# An antibody Fv at the helices and loop of PhnG

The target is PhnG, a subunit of the methylphosphonate degradation complex from Thorsellia: MSDVTLRQYWMKVLSMSDYETLTKLYETLEIDVAYQVIRAPEIGLVQLQGKMGGGGNRFYIGDATMTRAVIQLSTGQYGFGYVIGRDKHHAKLNALIDALMQETSYQPQLLESVIHPLERELEKIKLQKQAEIETSRVDFFTLVRGEDE

The starting binder is an antibody Fv: VH: EVQLQESGPSLVKPSQTLSLTCSVTGDSITRNYWSWIRKFPGNKLEYMGYIKYSGDTYYHPSLKSRISITRDTSKNQHYLQLSSVTTEDTATYYCANTGLGYWGEGTLVTVSA VL: DIVLTQSPATLSVTPGDSVSLSCRASQSVTLYFHWYQQKSHESPRLLIKYISTRDSGIPSRFSGSGSGTDFTLSINSVETEDFGMYFCQQTYDYPYTFGGGTKLEIK

Computed backbone of the complex, before any changes:
């Protein structure tokens, strides 16, 4: 796996993670490092687009809130944090972890003990929601799963 | 490679203060938590507390009136002090960071008259 | 404090046997549950983290399972190097706590 691909992976997991779970996983490693905030957490809007069916044109669904932060470790390593939603503390923690993941002394432990467990918890939540949807006769699907095809 | 080594007296009299040093090599104690854990003769392990880089500490509630964890970043050392010891404080004392998996070799401290 | 109760206190086995060690928590610790090994005259060594993930360098004969309050460490085909103490640990809340240990000894 290339470094770019691996970083895209942990950035995705962190951005979608549950903040309480992330915080406890990180605290369990007993890491404490000096850093400075380069860009304070900042809330913004991003445009969501979708497609109708497999071959449909893109259309505007709405805006999503995203919070972004940038920190720099005392070693000079920059970290970038993105979070879906408005949680400024989450964005800052994501930035800190992104910086630490780019250092060889921390990456293996953070990958095994934070990123992978977070991904597993996200998959459990996804599977639970899918099971709940399947047991309910709510025809909510058409816009998302393709229409009249 | 991070290595931790405990040092201090192996025998302490009741009512005295137990004092131990943890020397860290291969990394700076200006990062992470640095903790003390003890193992009693019956193989019971107890997480005693930690000190962070920032100087913030946490102590096990049962020890809070007697324990102090401090550090000296210029010597790359952190310290355990446990006051008013009794024979029940006889244990092997480890310095550690359990999250990252660093453990010292441990040092047996016997509290005896 | 979260109490971890390990059972049995002692397991006497012959090399090649397969065994299971139990640990029960006084409240749910969710995934913040780990297993340590400590051989004579050595420091504790992390075996399994977050219920079922082997730490780096741990042989595949060690496995962990369980959820919530009930957890199991399994050792398939015990080897002579496996004899010693086994402790469970929770990191759900401070103070972190350990179980009372299970001694694995040669029969």
């Amino acid at each position: 796996m290339s470094d770019v691909t691996l970083r895209q992976y942990w950035m995705k997991v962190l951005s979608m993670s549950d903040y309480e779970t992330l915080t406890k996983l990180y605290e369990t490693l007993e890491i404490d490092v000096a850093y400075q905030v380069i860009r304070a957490p900042e809330i913004g809007l991003v445009q969501l687009q979708g497609k109708m069916g497999g071959g449909g044109n893109r259309f505007y669904i709405g805006d999503a809130t995203m919070t972004r932060a940038v920190i720099q470790l005392s070693t000079g390593q920059y970290g970038f944090g993105y979070v879906i939603g408005r949680d400024k503390h989450h964005a800052k923690l994501n930035a800190l972890i992104d910086a630490l993941m780019q250092e060889t002394s921390y990456q293996p432990q953070l990958l095994e003990s934070v990123i992978h467990p977070l991904e597993r918890e996200l998959e459990k939540i996804k599977l639970q929601k899918q099971a709940e949807i399947e047991t309910s006769r709510v025809d909510f699907f058409t816009l998302v799963r393709g229409e009249d095809e | 490679e991070v290595q931790l080594q405990e040092s201090g007296p192996s025998l302490v009299k009741p009512s005295q203060t137990l004092s131990l040093t943890c020397s860290v090599t291969g990394d700076s104690i200006t990062r992470n938590y640095w903790s003390w854990i003890r193992k009693f003769p019956g193989n019971k392990l107890e997480y005693m507390g930690y000190i962070k880089y920032s100087g913030d500490t946490y102590y096990h509630p049962s020890l809070k009136s007697r324990i102090s964890i401090t550090r000296d970043t210029s010597k790359n050392q952190h310290y355990l002090q446990l006051s008013s010891v009794t024979t029940e404080d006889t244990a092997t004392y480890y310095c550690a960071n359990t999250g990252l998996g660093y453990w010292g070799e441990g040092t047996l401290v016997t509290v005896s008259a | 404090d979260i109490v971890l109760t390990q059972s049995p206190a002692t397991l006497s086995v012959t090399p090649g046997d397969s065994v299971s060690l139990s640990c029960r928590a006084s409240q749910s610790v969710t995934l913040y549950f780990h297993w340590y090994q400590q051989k004579s005259h050595e420091s504790p060594r992390l075996l399994i983290k977050y219920i079922s993930t082997r730490d780096s360098g741990i042989p595949s004969r060690f496995s962990g399972s369980g959820s919530g309050t009930d957890f199991t460490l399994s050792i398939n085909s015990v080897e002579t190097e496996d004899f010693g103490m086994y402790f469970c640990q929770q990191t759900y809340d401070y103070p972190y706590t350990f179980g009372g240990g299970t001694k694995l000894e040669i029969k």

Binder residues carry H: or L: for the heavy or light chain, and target residues have no prefix. Numbering runs sequentially along each chain.

The heavy chain grips a target loop running from Glu30 to Ala34, largely through hydrogen bonds involving backbone atoms. The light chain lies across two helical stretches, one bearing Lys24, Leu25 and Thr28, the other Glu112, Ser113 and Glu121.

Every structure and outcome here is a computed prediction, and none comes from a laboratory measurement. Each round mutates the template, meaning the best design so far.

## The CDR1 loops and CDR-H2

How does the L:p.Tyr32Trp variant bind compared with the template? It is predicted to bind far more weakly. L:Tyr32 rests against Lys24 and Leu25, whereas the tryptophan variant has no reliable placement on the target. The larger double ring may not fit against this helix.

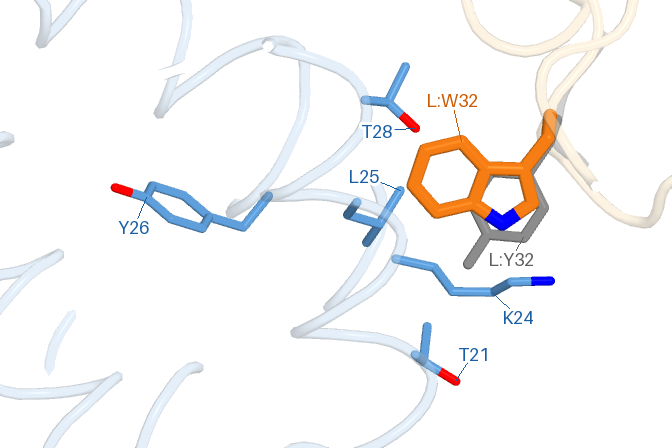
L:p.Tyr32Trp overlaid on the earlier pose near Lys24 and Leu25, with the old side chain gray, the new one orange and target residues blue. In every panel, a dashed line is a polar contact in that particular model; only those that persist from model to model count as bonds in the text.

Does L:p.Leu31Phe improve binding, or is it a liability? It improves predicted binding and enters the template. The leucine packs against Glu121 alone, while the phenylalanine also reaches Leu25, so the ring probably helps by covering nonpolar surface between the helices. Elsewhere, H:Asn32 gains packing with Ile31, and L:Tyr94 with Glu27.

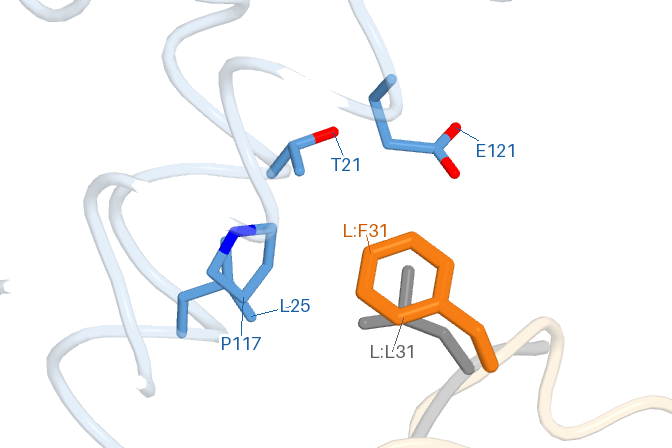
L:p.Leu31Phe among Thr21, Leu25, Pro117 and Glu121.

Is the binder with H:p.Arg31Leu/H:p.Gly99Tyr weaker or stronger? Far weaker, by prediction, so the template stays. H:Arg31 forms a salt bridge with Glu103 and lies against Val33 and Tyr106, while H:Gly99 grazes Thr28, Leu29, Glu30 and Gln109. The variant yields no trustworthy complex. Either the lost charge pair or a ring crowded into glycine's space could be responsible.

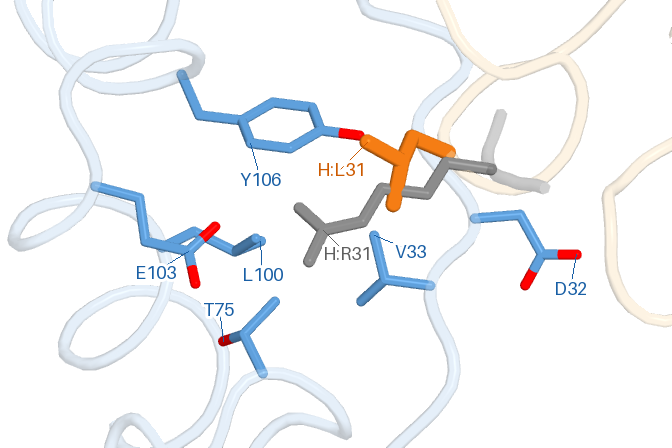
H:p.Arg31Leu overlaid on the earlier pose beside Val33, Glu103 and Tyr106.

With L:p.Tyr32Phe/L:p.Phe33Leu, would the binder hold the target more firmly? Yes, more firmly as modelled, and both mutations join the template. L:Phe32 keeps the packing against Lys24 and Leu25, light position 33 has no lasting target contact before or after, and L:Thr91 gains a hydrogen bond to Thr28. A ring without a hydroxyl may suit this patch better, or the leucine may reseat the loop; the pair leaves the credit open.

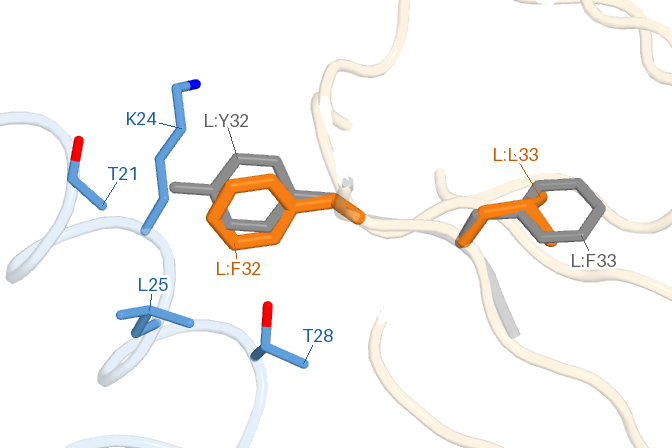
L:p.Tyr32Phe/L:p.Phe33Leu with Thr21, Lys24, Leu25 and Thr28.

What is the call on H:p.Tyr53Leu/L:p.Phe32Tyr: keep, cut or indifferent? Cut, because predicted binding worsens sharply. The binder adopts a different pose, in which heavy position 53 loses its hold on Asp32 and Ala34. Light position 32 leaves Lys24 and Leu25 to pack and hydrogen-bond with Tyr9 and His116. These new contacts apparently cannot replace the original arrangement.

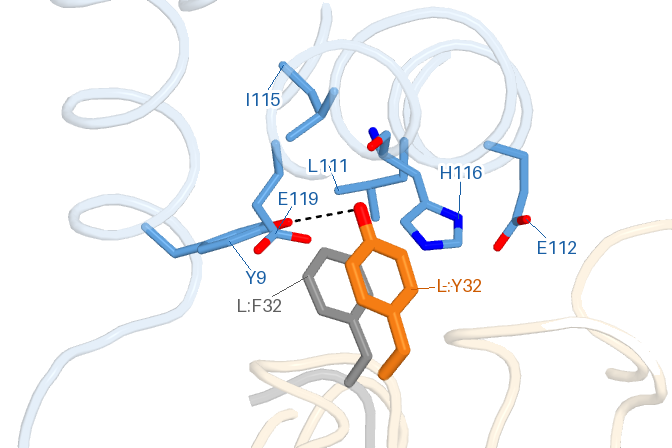
L:p.Phe32Tyr near Tyr9 and His116, with the old binder overlaid on the new pose.

## CDR-L3 and the surroundings of Glu30

Suppose L:p.Tyr94Asn is swapped in: is that an upgrade? No, the prediction is more of a wash, and the template keeps its tyrosine. That ring now only brushes Glu27 and Glu30, and the asparagine makes no persistent contact, so there seems to be little to lose.

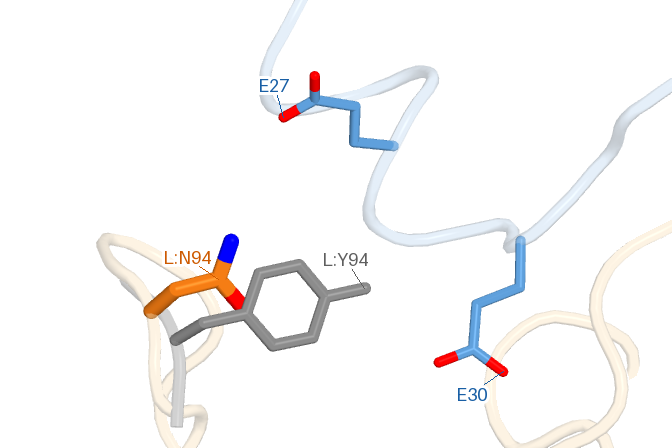
L:p.Tyr94Asn beside Glu27 and Glu30.

How does binding of the H:p.Thr98Tyr variant compare with the template's? It is expected to be much weaker. H:Thr98 hydrogen-bonds to Glu30 through both backbone and side chain. With tyrosine, no convincing pose emerges, which suggests that a hydroxyl on a long ring cannot stand in for one close to the backbone.

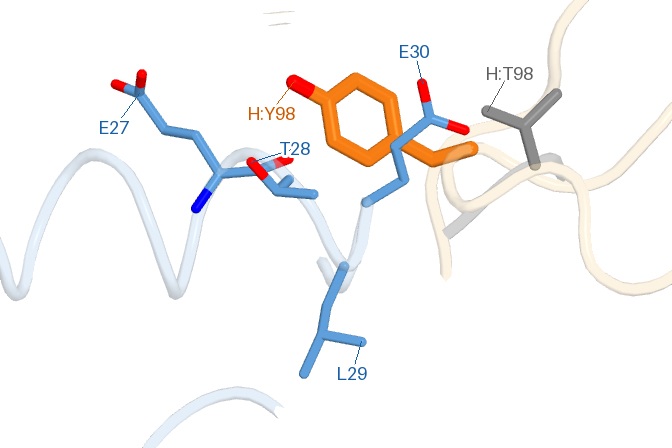
H:p.Thr98Tyr overlaid on the earlier pose along Glu27, Thr28, Leu29 and Glu30.

Is H:p.Tyr33Phe a help or a liability? Neither: it is predicted to be neutral and is not carried forward. Both rings lie against Glu30, Ile31 and Asp32, and the backbone hydrogen bond with Glu30 survives, so the hydroxyl looks dispensable. H:Asn32 loses packing with Tyr106, and H:Tyr53 with Asp32, at no evident cost.

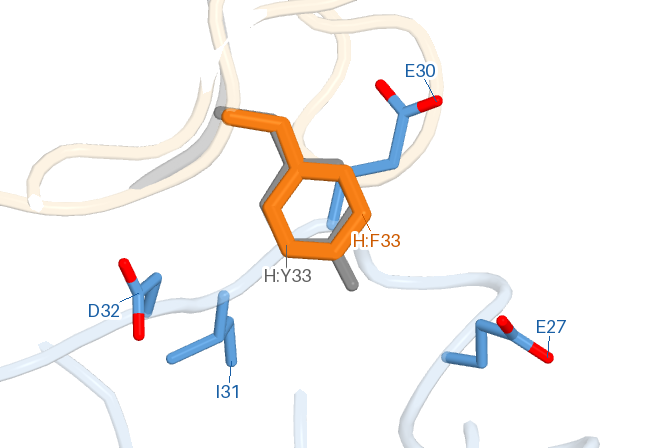
H:p.Tyr33Phe with Glu30, Ile31 and Asp32.

Weaker or stronger with L:p.Tyr92Asp/L:p.Tyr94Asn? Much weaker, as computed. Light position 92 trades its packing and backbone hydrogen bond with Lys24 for a salt bridge, and position 94 again loses its faint contacts. H:Tyr53 also stops packing against Asp32 and Ala34, as does H:Asn32 against Tyr106. Since the asparagine alone is neutral, the aspartate is the likely cause: a charge pair, probably exposed to water, may be poor compensation for a ring along the lysine.

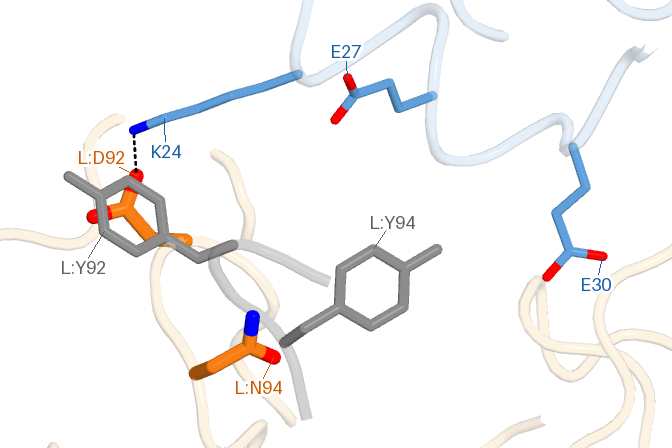
L:p.Tyr92Asp/L:p.Tyr94Asn with Lys24, Glu27 and Glu30.

## The helical face and CDR-H3

Would L:p.Phe31Leu/L:p.Phe32Tyr give a firmer hold? No, the modelled hold is far less firm. L:Phe31 nestles against Thr21, Leu25 and Glu121, whereas leucine only skims the last two. Tyrosine at light position 32 still meets Lys24 and Leu25, but the template's salt bridge from L:Asp93 to Lys24 disappears. This variant is the starting design plus L:Leu33, so that leucine alone does not appear to sustain the earlier gains.

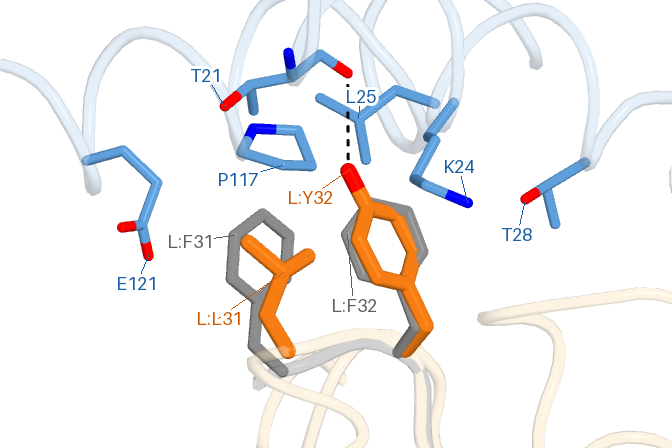
L:p.Phe31Leu/L:p.Phe32Tyr among Thr21, Lys24, Leu25 and Glu121.

Keep, cut or indifferent for H:p.Thr98Asp? Cut, as computed binding falls steeply. The threonine's hydrogen bonds to Glu30 give way to a complex that cannot be placed with confidence. Aspartate is similar in size, but it lacks the hydroxyl donor and probably repels the glutamate.

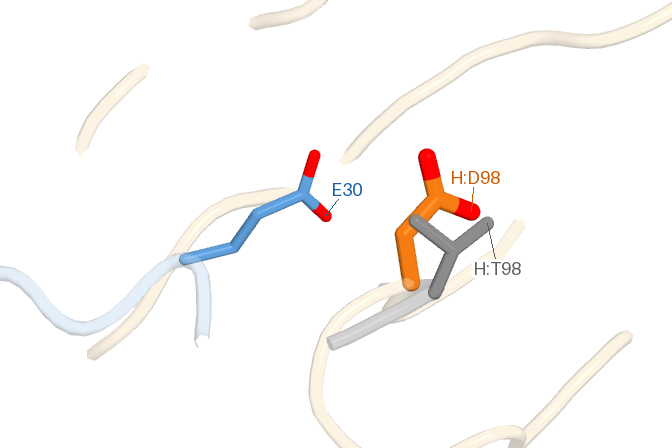
H:p.Thr98Asp overlaid on the earlier pose next to Glu30.

Would swapping in H:p.Thr98Arg/L:p.Tyr50Val be an upgrade? No, it is a large predicted downgrade. In the template, H:Thr98 holds Glu30, while L:Tyr50 covers Leu25, Ser113 and Pro117 and hydrogen-bonds to the Ser113 backbone. The variant has no dependable pose. Arginine may be too long despite its complementary charge, valine may be too small to span the helices, or both.

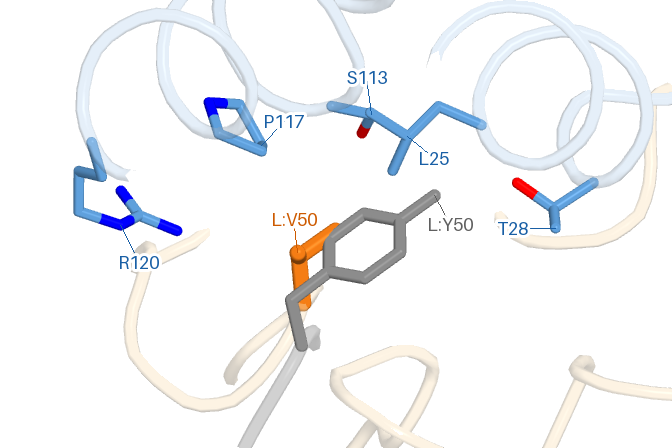
L:p.Tyr50Val with Leu25, Ser113 and Pro117.

How does the H:p.Asn97Arg variant bind relative to the template? Far more weakly, according to the prediction. H:Asn97 hydrogen-bonds to the backbone of Glu30, and arginine leaves the binding mode unresolved. A short amide probably fits where a long cation cannot, even beside an acidic loop.

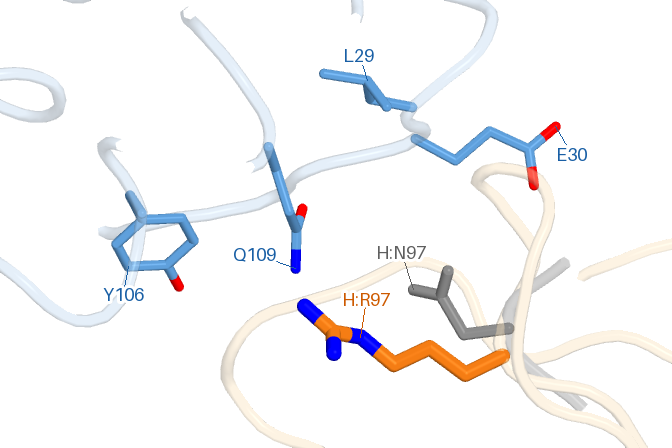
H:p.Asn97Arg near Leu29, Glu30, Tyr106 and Gln109.

Does L:p.Phe32Trp/L:p.Lys49His help binding or hinder it? It is predicted to be a severe liability. L:Phe32 sits against Lys24 and Leu25, and the framework residue L:Lys49 forms a salt bridge with Glu112 and a hydrogen bond with Ser113. No credible pose remains after the change. Tryptophan already fares badly by itself in the starting design, so the histidine's share is unknown.

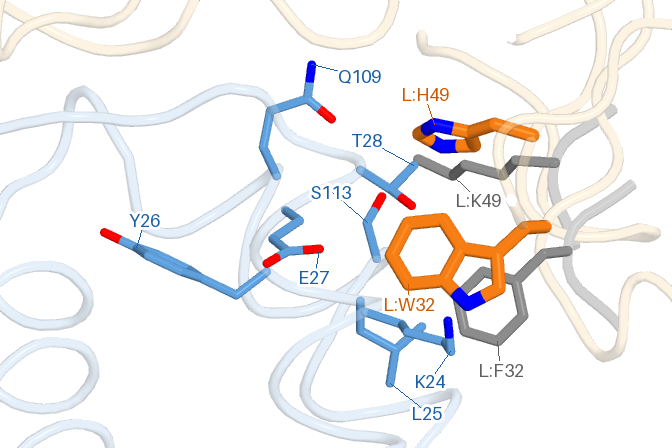
L:p.Phe32Trp/L:p.Lys49His overlaid on the earlier pose with Lys24, Leu25 and Ser113.

## Around Lys24 and Asp32

Is the binder weaker or stronger with L:p.Asp93Gln? Neither, as modelled, and the template is unchanged. Glutamine gives up the salt bridge to Lys24 without finding another steady partner, and H:Asn32 loses its packing with Tyr106. The charge pair therefore seems to contribute little.

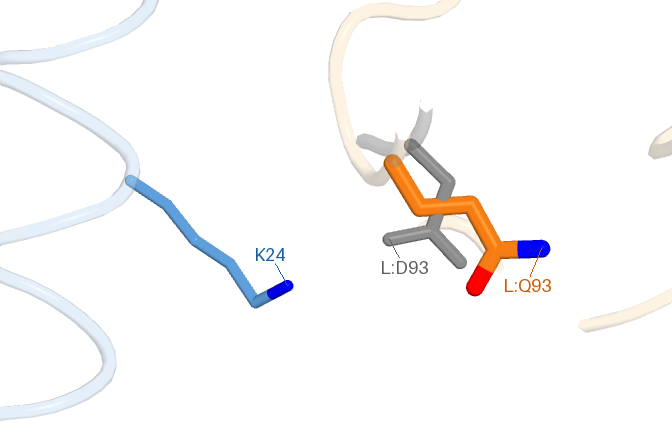
L:p.Asp93Gln beside Lys24.

Would the binder grip more firmly with H:p.Tyr53Met? No, it is expected to grip much less firmly. H:Tyr53 lies over Asp32 and Ala34 and makes a backbone hydrogen bond to Asp32, while the methionine variant finds no well-defined position. A flexible chain seems a poor substitute for the flat ring, consistent with the earlier round that put leucine here.

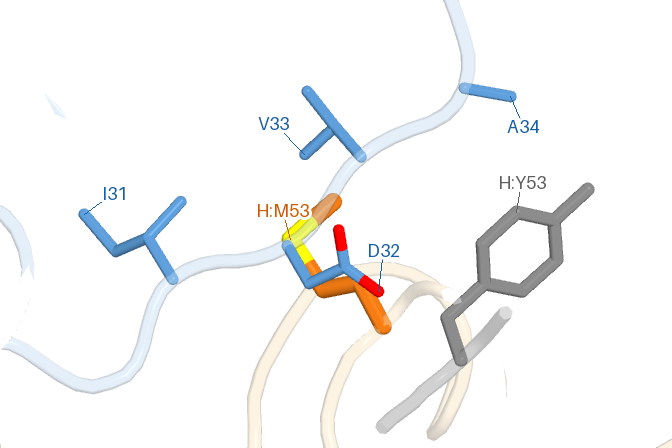
H:p.Tyr53Met overlaid on the earlier pose along Ile31, Asp32, Val33 and Ala34.

What is the verdict on H:p.Arg31Tyr/L:p.Asp93Leu: keep, cut or indifferent? Cut, since predicted binding worsens. H:Arg31 packs and hydrogen-bonds with Tyr106, whereas tyrosine only grazes Asp32 and Tyr106. L:Leu93 replaces the Lys24 salt bridge with a glancing touch. H:Asn32 loses its Tyr106 packing but gains a hydrogen bond to the Asp32 backbone, and the H:Gly99 backbone gains one to Glu30. Because glutamine is tolerated at light position 93, losing the arginine is the likelier cause, though neither mutation is tested alone.

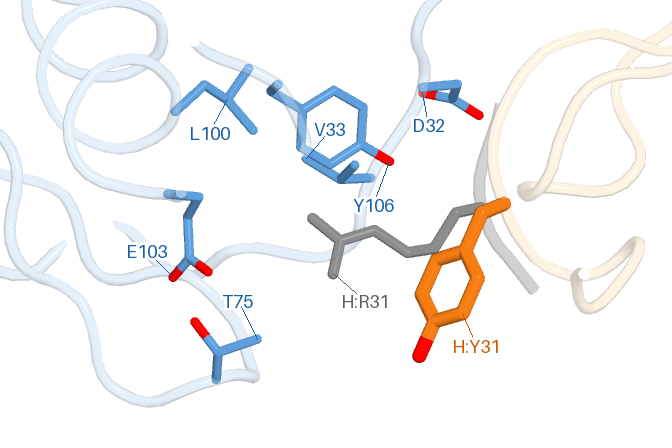
H:p.Arg31Tyr near Asp32, Glu103 and Tyr106.

## The whole interface

The best design overall carries L:p.Leu31Phe/L:p.Tyr32Phe/L:p.Phe33Leu. It is predicted to bind better than the start, and its interface is modelled with confidence.

Its sequence is: VH: EVQLQESGPSLVKPSQTLSLTCSVTGDSITRNYWSWIRKFPGNKLEYMGYIKYSGDTYYHPSLKSRISITRDTSKNQHYLQLSSVTTEDTATYYCANTGLGYWGEGTLVTVSA VL: DIVLTQSPATLSVTPGDSVSLSCRASQSVTFFLHWYQQKSHESPRLLIKYISTRDSGIPSRFSGSGSGTDFTLSINSVETEDFGMYFCQQTYDYPYTFGGGTKLEIK

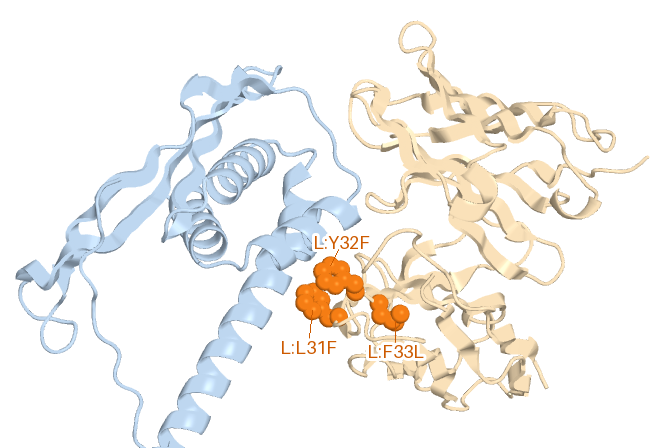
The final complex, with the target pale blue, the binder pale orange and the side chains that differ from the start as orange spheres.

On the helices, the predictions favor single aromatic rings around Lys24 and Leu25. L:Phe31 is the one gain traced to a single mutation, and L:Phe32 is favored together with L:Leu33. L:Tyr92 appears worth keeping for its packing against the lysine. L:Tyr50 and L:Lys49 also engage this face, although their importance is never isolated.

On the loop from Glu30 to Ala34, the predictions favor short, neutral hydrogen-bonding side chains at H:Asn97 and H:Thr98, and a ring at H:Tyr53. Either tyrosine or phenylalanine serves at heavy position 33, and arginine is tentatively preferred at heavy position 31, beside Tyr106. Light positions 93 and 94 accept the amides tried, without benefit.

The changes to avoid, as modelled, are tryptophan at light position 32, bulky or charged residues at heavy positions 97 and 98, and aliphatic replacements for H:Tyr53. Across this site, close fit and well-placed hydrogen bonds appear to matter more than adding an opposite charge.